Engineer: The surface this minibinder covers is a mostly helical face of RNA polymerase subunit sigma-70 from Bacteroidia, with nonpolar side chains bordered by charged ones.

The target sequence is MSNDEFKKRFLSFHPLIYRISYSILENRDDADDVAQEVYIKLWEQRSNLENIRNDEAFVVTMTKNLSIDLLRNNHRKTTSIIENKEMVCENREEERMDARNELSHLMKCMSDLPQAQQEVIRLRHFADLSIREIAETTRQTETNIRQLLSRARRAMKEKLNRNGNEYK

The starting binder is MREVKRYVESLSDEEVEEKIKEFKKHYRKGDVMKAIAALAGDNPPILSYFLNLVRSDSDNPEQAAQFILLAVEIFFLQ

Computed backbone of the complex, before any changes:
């Protein structure tokens, strides 16, 4: 596969790769690193990609796996995640969420959770990890992960009921 | 949300996984109503909630799906 054929086939996936990796990592620099690594791996495998029936599904799976690998590299700077999240949310996601819809309310409820709870929610629902896989990735017990998820769900359920989005 | 609480039953992890599998199957085909029905069943408040999530982000269906799956666990798991 030529460089031009590769770009034509895969370059348009960059926004999707970035959104997936950022939804898991909540860090712009880490998401950029994952995007670079996805393209490196696609290029390395380019002679074998003719067997791929669904490019999007392949790229999504690779992106999720690489995001998890990076997160397991175990030294997340707690402050940089918060700073990057704040910068991204202010410019584009806020305009979409101003529609006062159920999605923006759910995202606000999630953003109000403690960071440990936010992380396990992202790994469970955005990275599709099992409880065991989350425990391994975060170096916690499965029991602790279940407790974090249960607390997160309960807190979100309460917030969804409390914020006055019960239409009268 | 009052009616959502009334109709929501606790489901096992396996039952939730089955709901998720059926949702993904139909959602990828573009059968949005079937996908949401697989999650909400015959529960109008939950059905309405999921429809609003899908409408909120028509340009980003992967994100909408991610948040729908989160809402499934909020409403159906303890």
């Amino acid at each position: 596969m030529s460089n031009d054929e590769f770009k034509k086939r895969f370059l348009s996936f960059h926004p999707l790769i970035y959104r997936i990796s950022y939804s898991i990592l909540e860090n712009r620099d880490d998401a950029d690193d994952v995007a670079q690594e996805v393209y490196i791996k696609l290029w390395e495998q380019r002679s074998n990609l003719e067997n791929i029936r669904n490019d999007e599904a392949f790229v999504v799976t690779m992106t999720k796996n690489l995001s998890i690998d990076l997160l397991r590299n175990n030294h997340r700077k707690t402050t940089s995640i918060i700073e990057n999240k704040e910068m991204v949310c202010e410019n584009r996601e806020e305009e979409r969420m101003d529609a006062r819809n159920e999605l923006s309310h759910l995202m606000k409820c999630m953003s109000d959770l403690p960071q440990a709870q936010q992380e396990v929610i992202r790994l469970r629902h955005f990275a599709d990890l099992s409880i065991r896989e989350i425990a391994e990735t975060t170096r916690q017990t499965e029991t602790n992960i279940r407790q974090l998820l249960s607390r997160a769900r309960r807190a979100m359920k309460e917030k969804l009921n409390r914020n006055g989005n019960e239409y009268k | 949300m009052r009616e959502v609480k009334r109709y929501v039953e606790s489901l096992s992890d396996e039952e939730v996984e089955e709901k998720i599998k059926e949702f993904k199957k139909h959602y990828r085909k573009g059968d949005v109503m079937k996908a949401i029905a697989a999650l909400a069943g015959d529960n109008p408040p939950i059905l309405s909630y999921f429809l609003n999530l899908v409408r909120s982000d028509s340009d980003n269906p992967e994100q909408a799906a991610q948040f729908i799956l989160l809402a499934v666990e909020i409403f159906f798991l303890q």

How do they meet?

Analyst: Mainly through the binder's fourth and fifth helices. The fourth lies against target Glu102 and Leu103, while the fifth runs from target Phe126 toward Arg153 and Leu160. Every structure and outcome here is a computed prediction, unconfirmed by experiment. Each step is compared with the incumbent, the best design so far.

Engineer: What do F67D and E73S do in the fifth helix?

Analyst: Computed binding goes down. Binder Phe67 sits among target Leu103, Leu106, Met107 and Phe126, while binder Glu73 forms salt bridges with target Arg124 and Arg153. The variant cannot be placed reliably. Burying aspartate among nonpolar groups is probably costly, but losing the salt bridges could also matter.

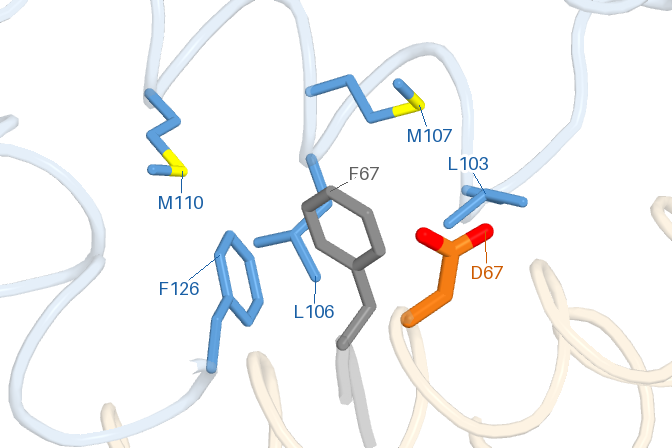
F67D laid onto the earlier pose near target Leu103, Leu106, Met107 and Phe126, with the old side chain gray, the new one orange and target residues blue. Only one of the repeated predictions is pictured each time, with dashes for its possible hydrogen bonds; the discussion ignores those that don't recur across predictions.

Engineer: And I74Y, in the same helix?

Analyst: This replacement sends computed binding down. Binder Ile74 rests against target Arg153, Met156, Lys157 and Leu160, and with tyrosine the binding arrangement becomes uncertain. A long ring with a polar tip may fit poorly where a compact, branched side chain sits.

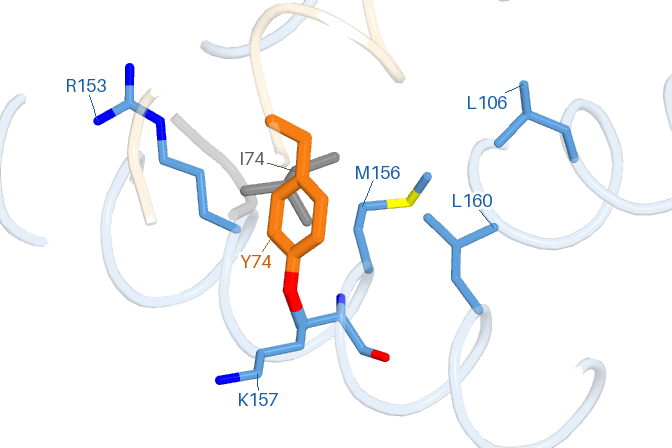
I74Y with target Arg153, Met156, Lys157 and Leu160.

Engineer: How about E62A with L70K, also in that helix?

Analyst: Computed binding goes down, and no dependable pose emerges. Binder Glu62 only grazes the target, whereas binder Leu70 nestles against target Ile121, His125 and Met156. A lysine charge in that largely nonpolar pocket is the likelier cause, though the replacements are not separated.

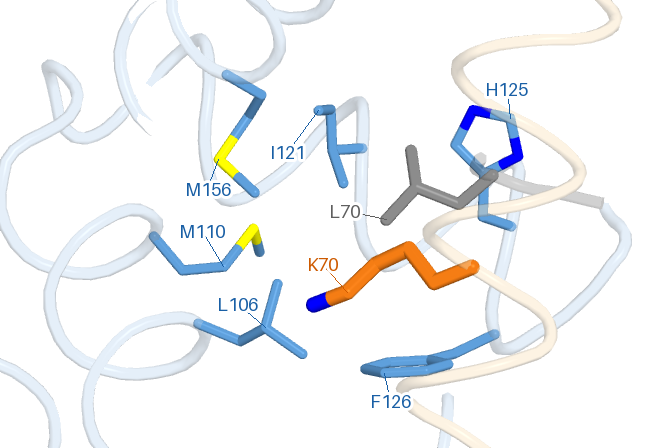
L70K with target Ile121, His125, Phe126 and Met156.

Engineer: What about M1K, at the binder's N-terminus, with L70M?

Analyst: Computed binding stays about level, so the incumbent stands. Binder residue 1 goes from marginal contact to nothing consistent. Binder Met70 keeps target Ile121 and His125 and reaches Leu106, Met110 and Phe126 in place of Met156. The pose shifts, gaining contacts on the binder's second helix and losing some on its fourth. The pocket seems to tolerate a flexible nonpolar chain.

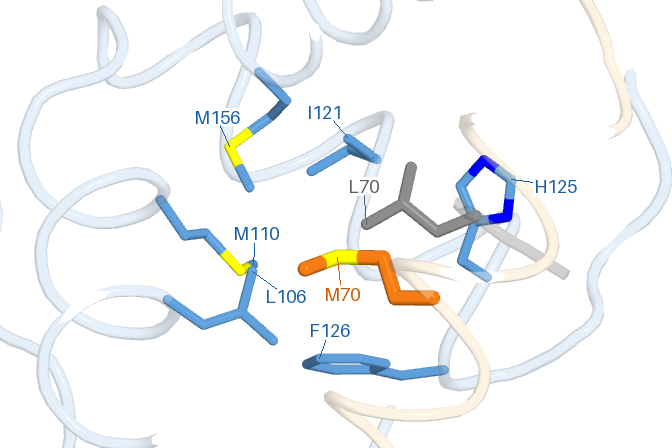
L70M with target Leu106, Met110, Ile121, His125 and Phe126.

Engineer: What happens with the neighbouring replacements Q66N and F67W?

Analyst: Computed binding goes up sharply, and both enter the incumbent. Binder Trp67 retains the phenylalanine's contacts and adds target Met110. Binder Asn66 keeps target Phe126 and adds His125, while binder Asn60 gains a hydrogen bond to target Arg19. The larger indole plausibly fills the nonpolar patch better, but the credit belongs to the pair.

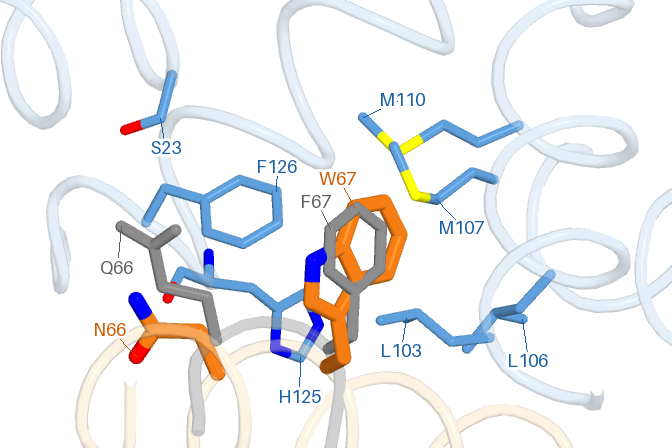
Q66N and F67W with target Leu106, Met107, Met110, His125 and Phe126.

Engineer: And Q63W with L70F, along that same helix?

Analyst: Up goes computed binding, and both are carried forward. Binder Gln63 only brushes target Arg19, while Trp63 lies against target Tyr22. Binder Phe70 keeps the leucine's contacts with target Ile121 and His125 and adds Leu106, Phe126 and Met156. The pose shifts too, bringing binder Met1 onto target Leu106 and loosening some fourth-helix contacts. Fuller aromatic packing may explain the gain.

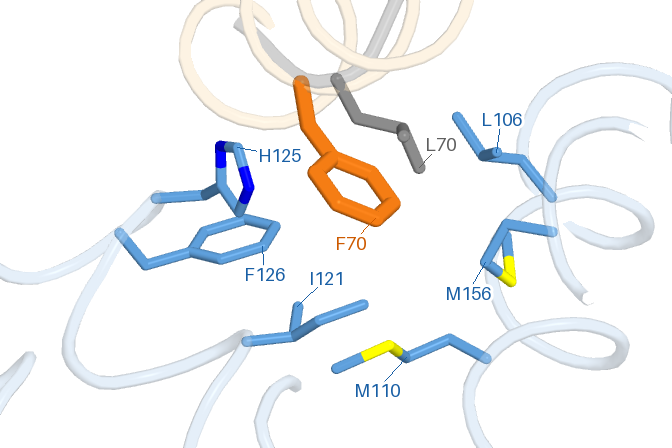
L70F with target Leu106, Ile121, His125, Phe126 and Met156, with the old binder laid onto the new pose.

Engineer: In the fourth helix, what do Y49G and R55W give?

Analyst: They bring computed binding down. Binder Tyr49 leans on target Glu102 and hydrogen-bonds to it, and glycine loses both interactions. Binder Trp55 gains a backbone hydrogen bond with target Arg96, where the arginine has no lasting contact. That apparently fails to compensate, and glycine may also weaken the helix.

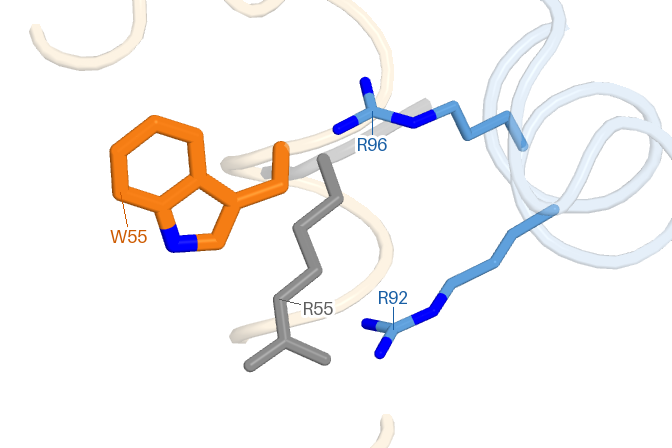
R55W with target Arg92 and Arg96.

Engineer: How do M1F and R2K fare at the N-terminus?

Analyst: Computed binding goes down with this pair. Binder Phe1 preserves the methionine's contacts with target Glu102 and Leu106. Binder Arg2 rests on target Gly164, whereas Lys2 merely skims target Asn165. Backbone hydrogen bonds between the binder's second helix and target Arg19 also disappear. These contacts do not single out a cause.

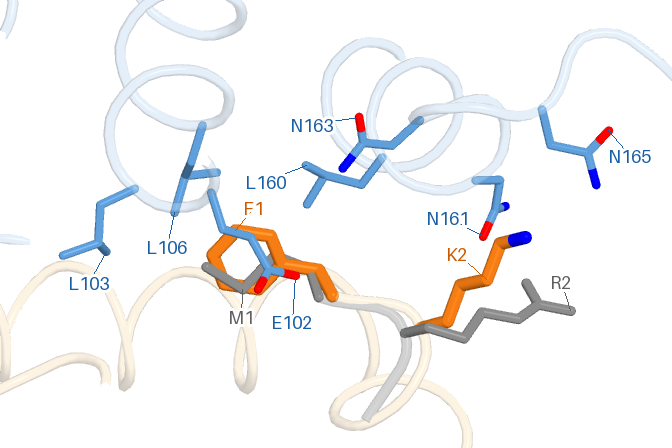
M1F and R2K with target Glu102, Leu106, Leu160 and Asn165.

Engineer: What about K5E, in the first helix?

Analyst: There is little change in computed binding, and Lys5 stays in the binder. It hydrogen-bonds to target Asn161, which glutamate hardly reaches. Since even a charge reversal is tolerated, that bond probably contributes little.

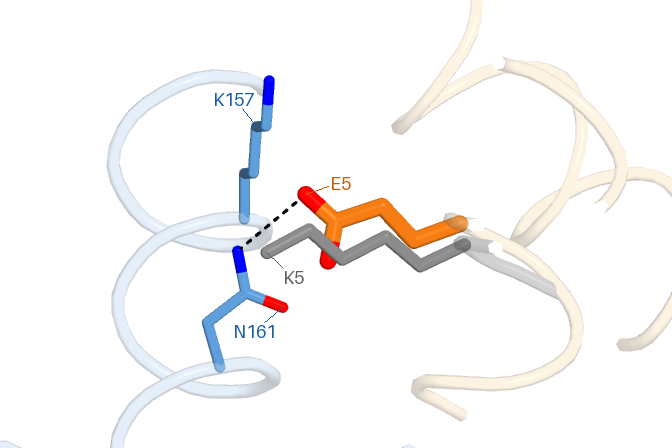
K5E with target Lys157 and Asn161.

Engineer: And W63S with E73H, in the fifth helix?

Analyst: Computed binding holds roughly steady, and neither is kept. Binder Ser63 still touches target Tyr22 and adds a hydrogen bond to target Glu26. Binder His73 stays against target His125 but loses the glutamate's hydrogen bond. Either both positions are permissive, or a gain offsets a loss.

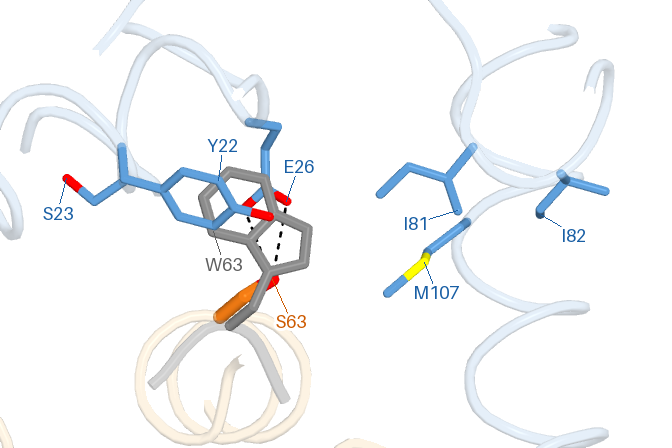
W63S with target Tyr22, Ser23 and Glu26.

Engineer: What does D57Y do, in the loop after the fourth helix?

Analyst: It takes computed binding up and joins the incumbent. Binder Asp57 makes only glancing contact with target Arg100. Tyr57 lies against target Arg100, Leu103 and Met107 and hydrogen-bonds to target Ser104. Here the gain belongs to one replacement, probably because tyrosine offers both a ring for nonpolar surface and a hydroxyl for polar partners.

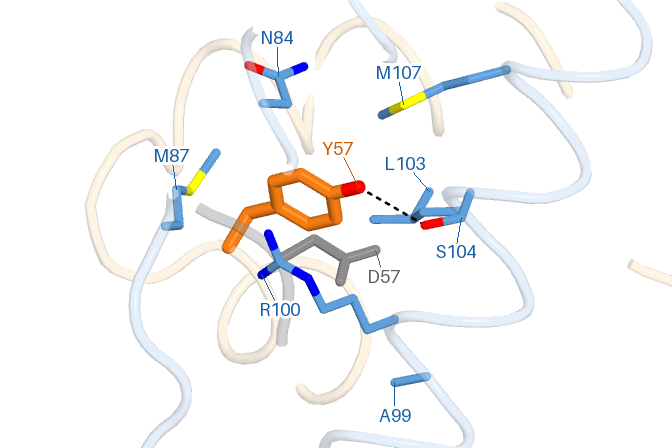
D57Y with target Arg100, Leu103, Ser104 and Met107.

Engineer: How about S56R, in the fourth helix, with F70W?

Analyst: Computed binding goes down steeply, and the variant has no trustworthy placement. Binder Ser56 sits close against target Ala99 and Arg100, where arginine would add bulk and a like charge. Tryptophan may also be too large for the pocket holding binder Phe70. Either could be responsible.

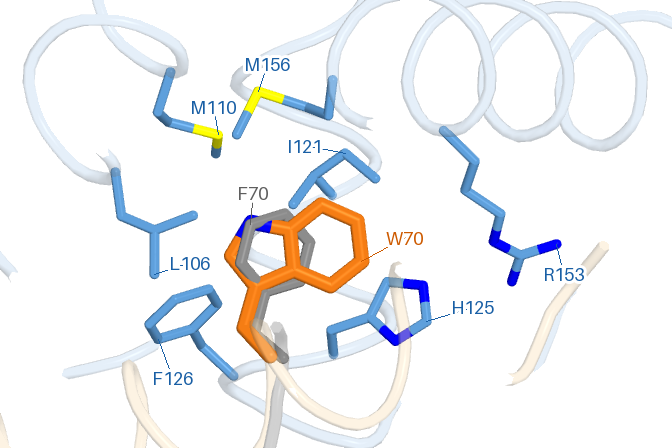
F70W with target Leu106, Ile121, His125, Phe126 and Met156.

Engineer: And K29T, in the second helix, with F70Y?

Analyst: The pair drives computed binding far down. Binder residue 29 just grazes target Arg19 either way. Binder Tyr70 keeps most of the phenylalanine's contacts, trading target Leu106 for Met110, and binder Phe75 loses target Lys157. Those modest changes hardly explain so large a drop. Burying a hydroxyl without a partner is a plausible cause, though K29T is not excluded.

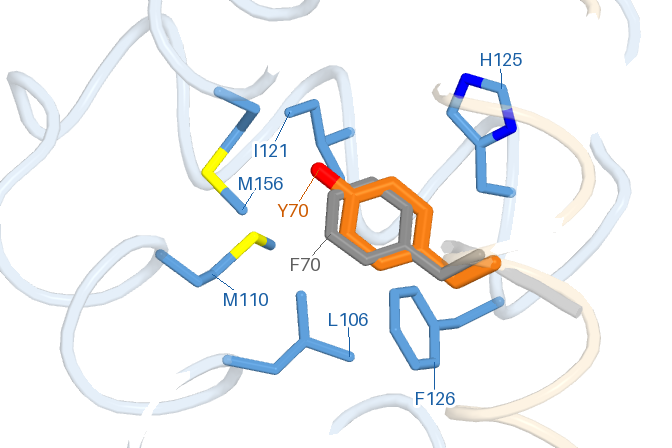
F70Y with target Leu106, Met110, Ile121, Phe126 and Met156.

Engineer: What comes of Y49R with A71V, in the fourth and fifth helices?

Analyst: Computed binding goes down. Binder Arg49 forms a salt bridge with target Glu102 but gives up the tyrosine's ring contact. Binder Val71 meets target Leu160, where alanine only brushes target Leu106. Meanwhile binder Phe70 loses target Leu106 and binder Ile74 loses target Met156, so the added bulk may disturb neighbouring packing.

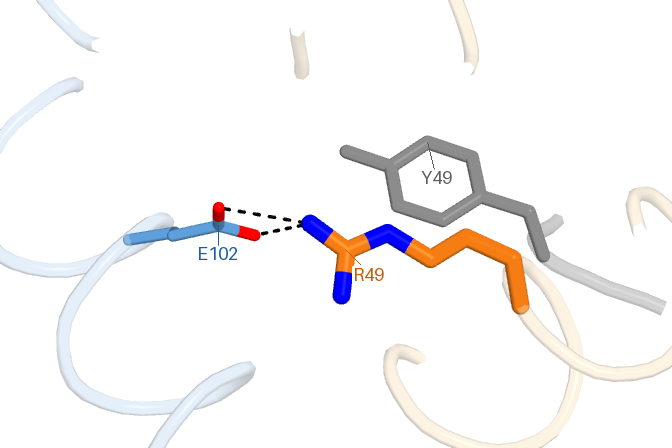
Y49R with target Glu102.

Engineer: What about W63Q and I74T, both in the fifth helix?

Analyst: Together they move computed binding down. Binder Gln63 loses the tryptophan's contacts with target Tyr22 and Glu26. Binder Thr74 keeps target Met156 and Lys157 but lets go of Arg153. Threonine is smaller and more polar than isoleucine, so lost nonpolar contact at either site could account for the result.

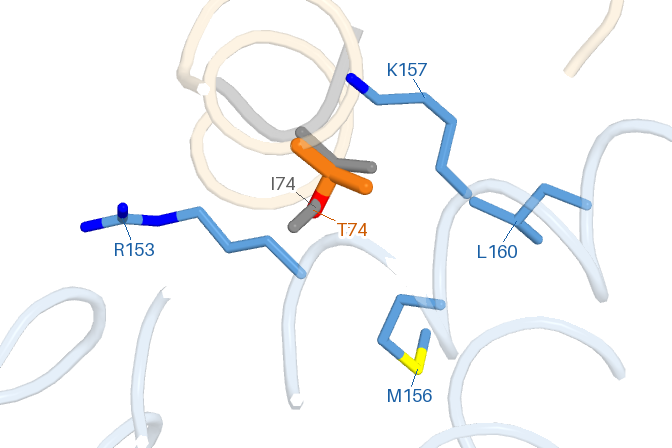
I74T with target Arg153, Met156, Lys157 and Leu160.

Engineer: And R2T with R28K, in the first and second helices?

Analyst: Computed binding is essentially unchanged, and the incumbent remains. Binder Thr2 loses the arginine's hydrogen bond to the backbone of target Gly164, while binder Lys28 preserves the salt bridge with target Asp128. Arg2 therefore looks dispensable in the binder, and either positive side chain seems to serve at 28.

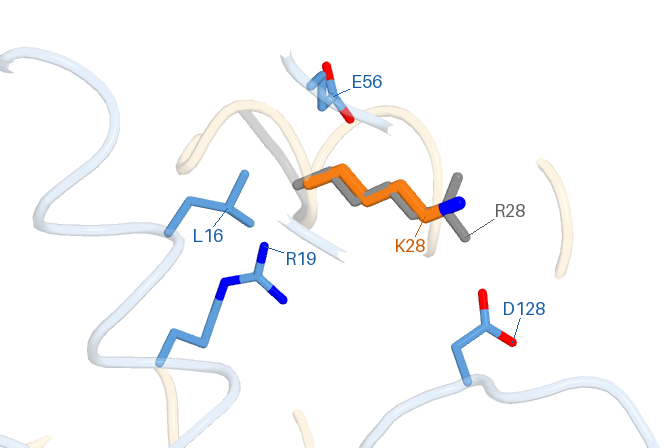
R28K with target Leu16, Arg19 and Asp128.

Engineer: What do M1V and F75W do, at the N-terminus and in the fifth helix?

Analyst: Down goes computed binding. Binder Val1 keeps the backbone hydrogen bond with target Glu102, but its packing moves from Glu102 and Leu106 to Leu160. Binder Trp75 retains target Lys157 and Leu160 and adds Asn161. Elsewhere, binder Leu53 and Ser56 lose contact with target Ala99 and Arg100, respectively, which may outweigh the additions.

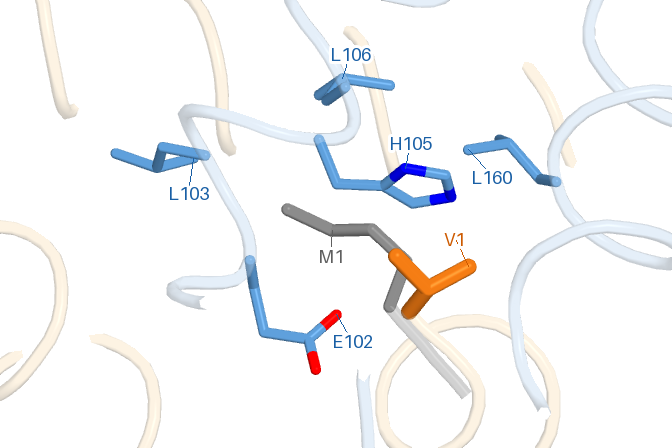
M1V with target Glu102, Leu106 and Leu160.

Engineer: Which design is best overall?

Analyst: The incumbent carrying D57Y, Q63W, Q66N, F67W and L70F. Its computed binding is far above the starting design's, and its interface is predicted with confidence.

Its sequence is MREVKRYVESLSDEEVEEKIKEFKKHYRKGDVMKAIAALAGDNPPILSYFLNLVRSYSDNPEWAANWILFAVEIFFLQ

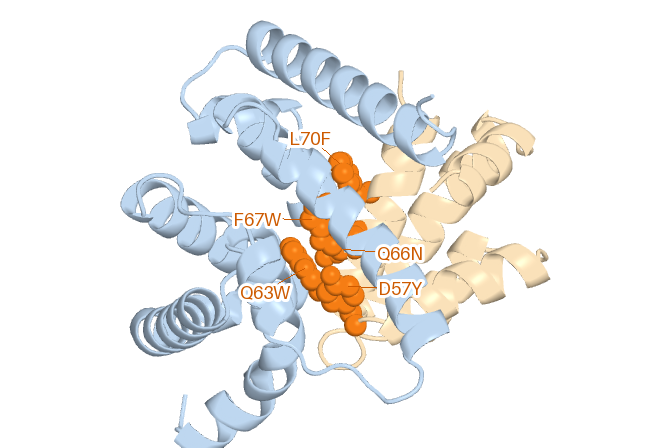
The whole final complex, with the target pale blue, the binder pale orange and side chains that differ from the start as orange spheres.

Engineer: So what does this target want from a binder?

Analyst: The predictions favor a nonpolar core on the binder's fifth helix: Trp67 against target Leu106, Met107, Met110 and Phe126, Phe70 among target Ile121, His125, Phe126 and Met156, and compact Ile74 beside target Met156 and Lys157. Binder Asn66 accompanies them, though its own contribution is unknown.

Around that core, the best-supported gain is binder Tyr57, which combines packing with a hydrogen bond to target Ser104. The predictions also favor keeping binder Tyr49 and Met1 by target Glu102, and small residues at binder positions 56 and 71. Binder positions 2, 5, 63 and 73 appear more forgiving, and 28 accepts arginine or lysine opposite target Asp128.

They disfavor charge at binder positions 67 and 70, tyrosine or tryptophan at 70, and tyrosine or threonine at 74. Except for Tyr74, those warnings rest on paired replacements. The modelled preference is for nonpolar side chains sized to each pocket, with polar groups placed where the target offers a partner.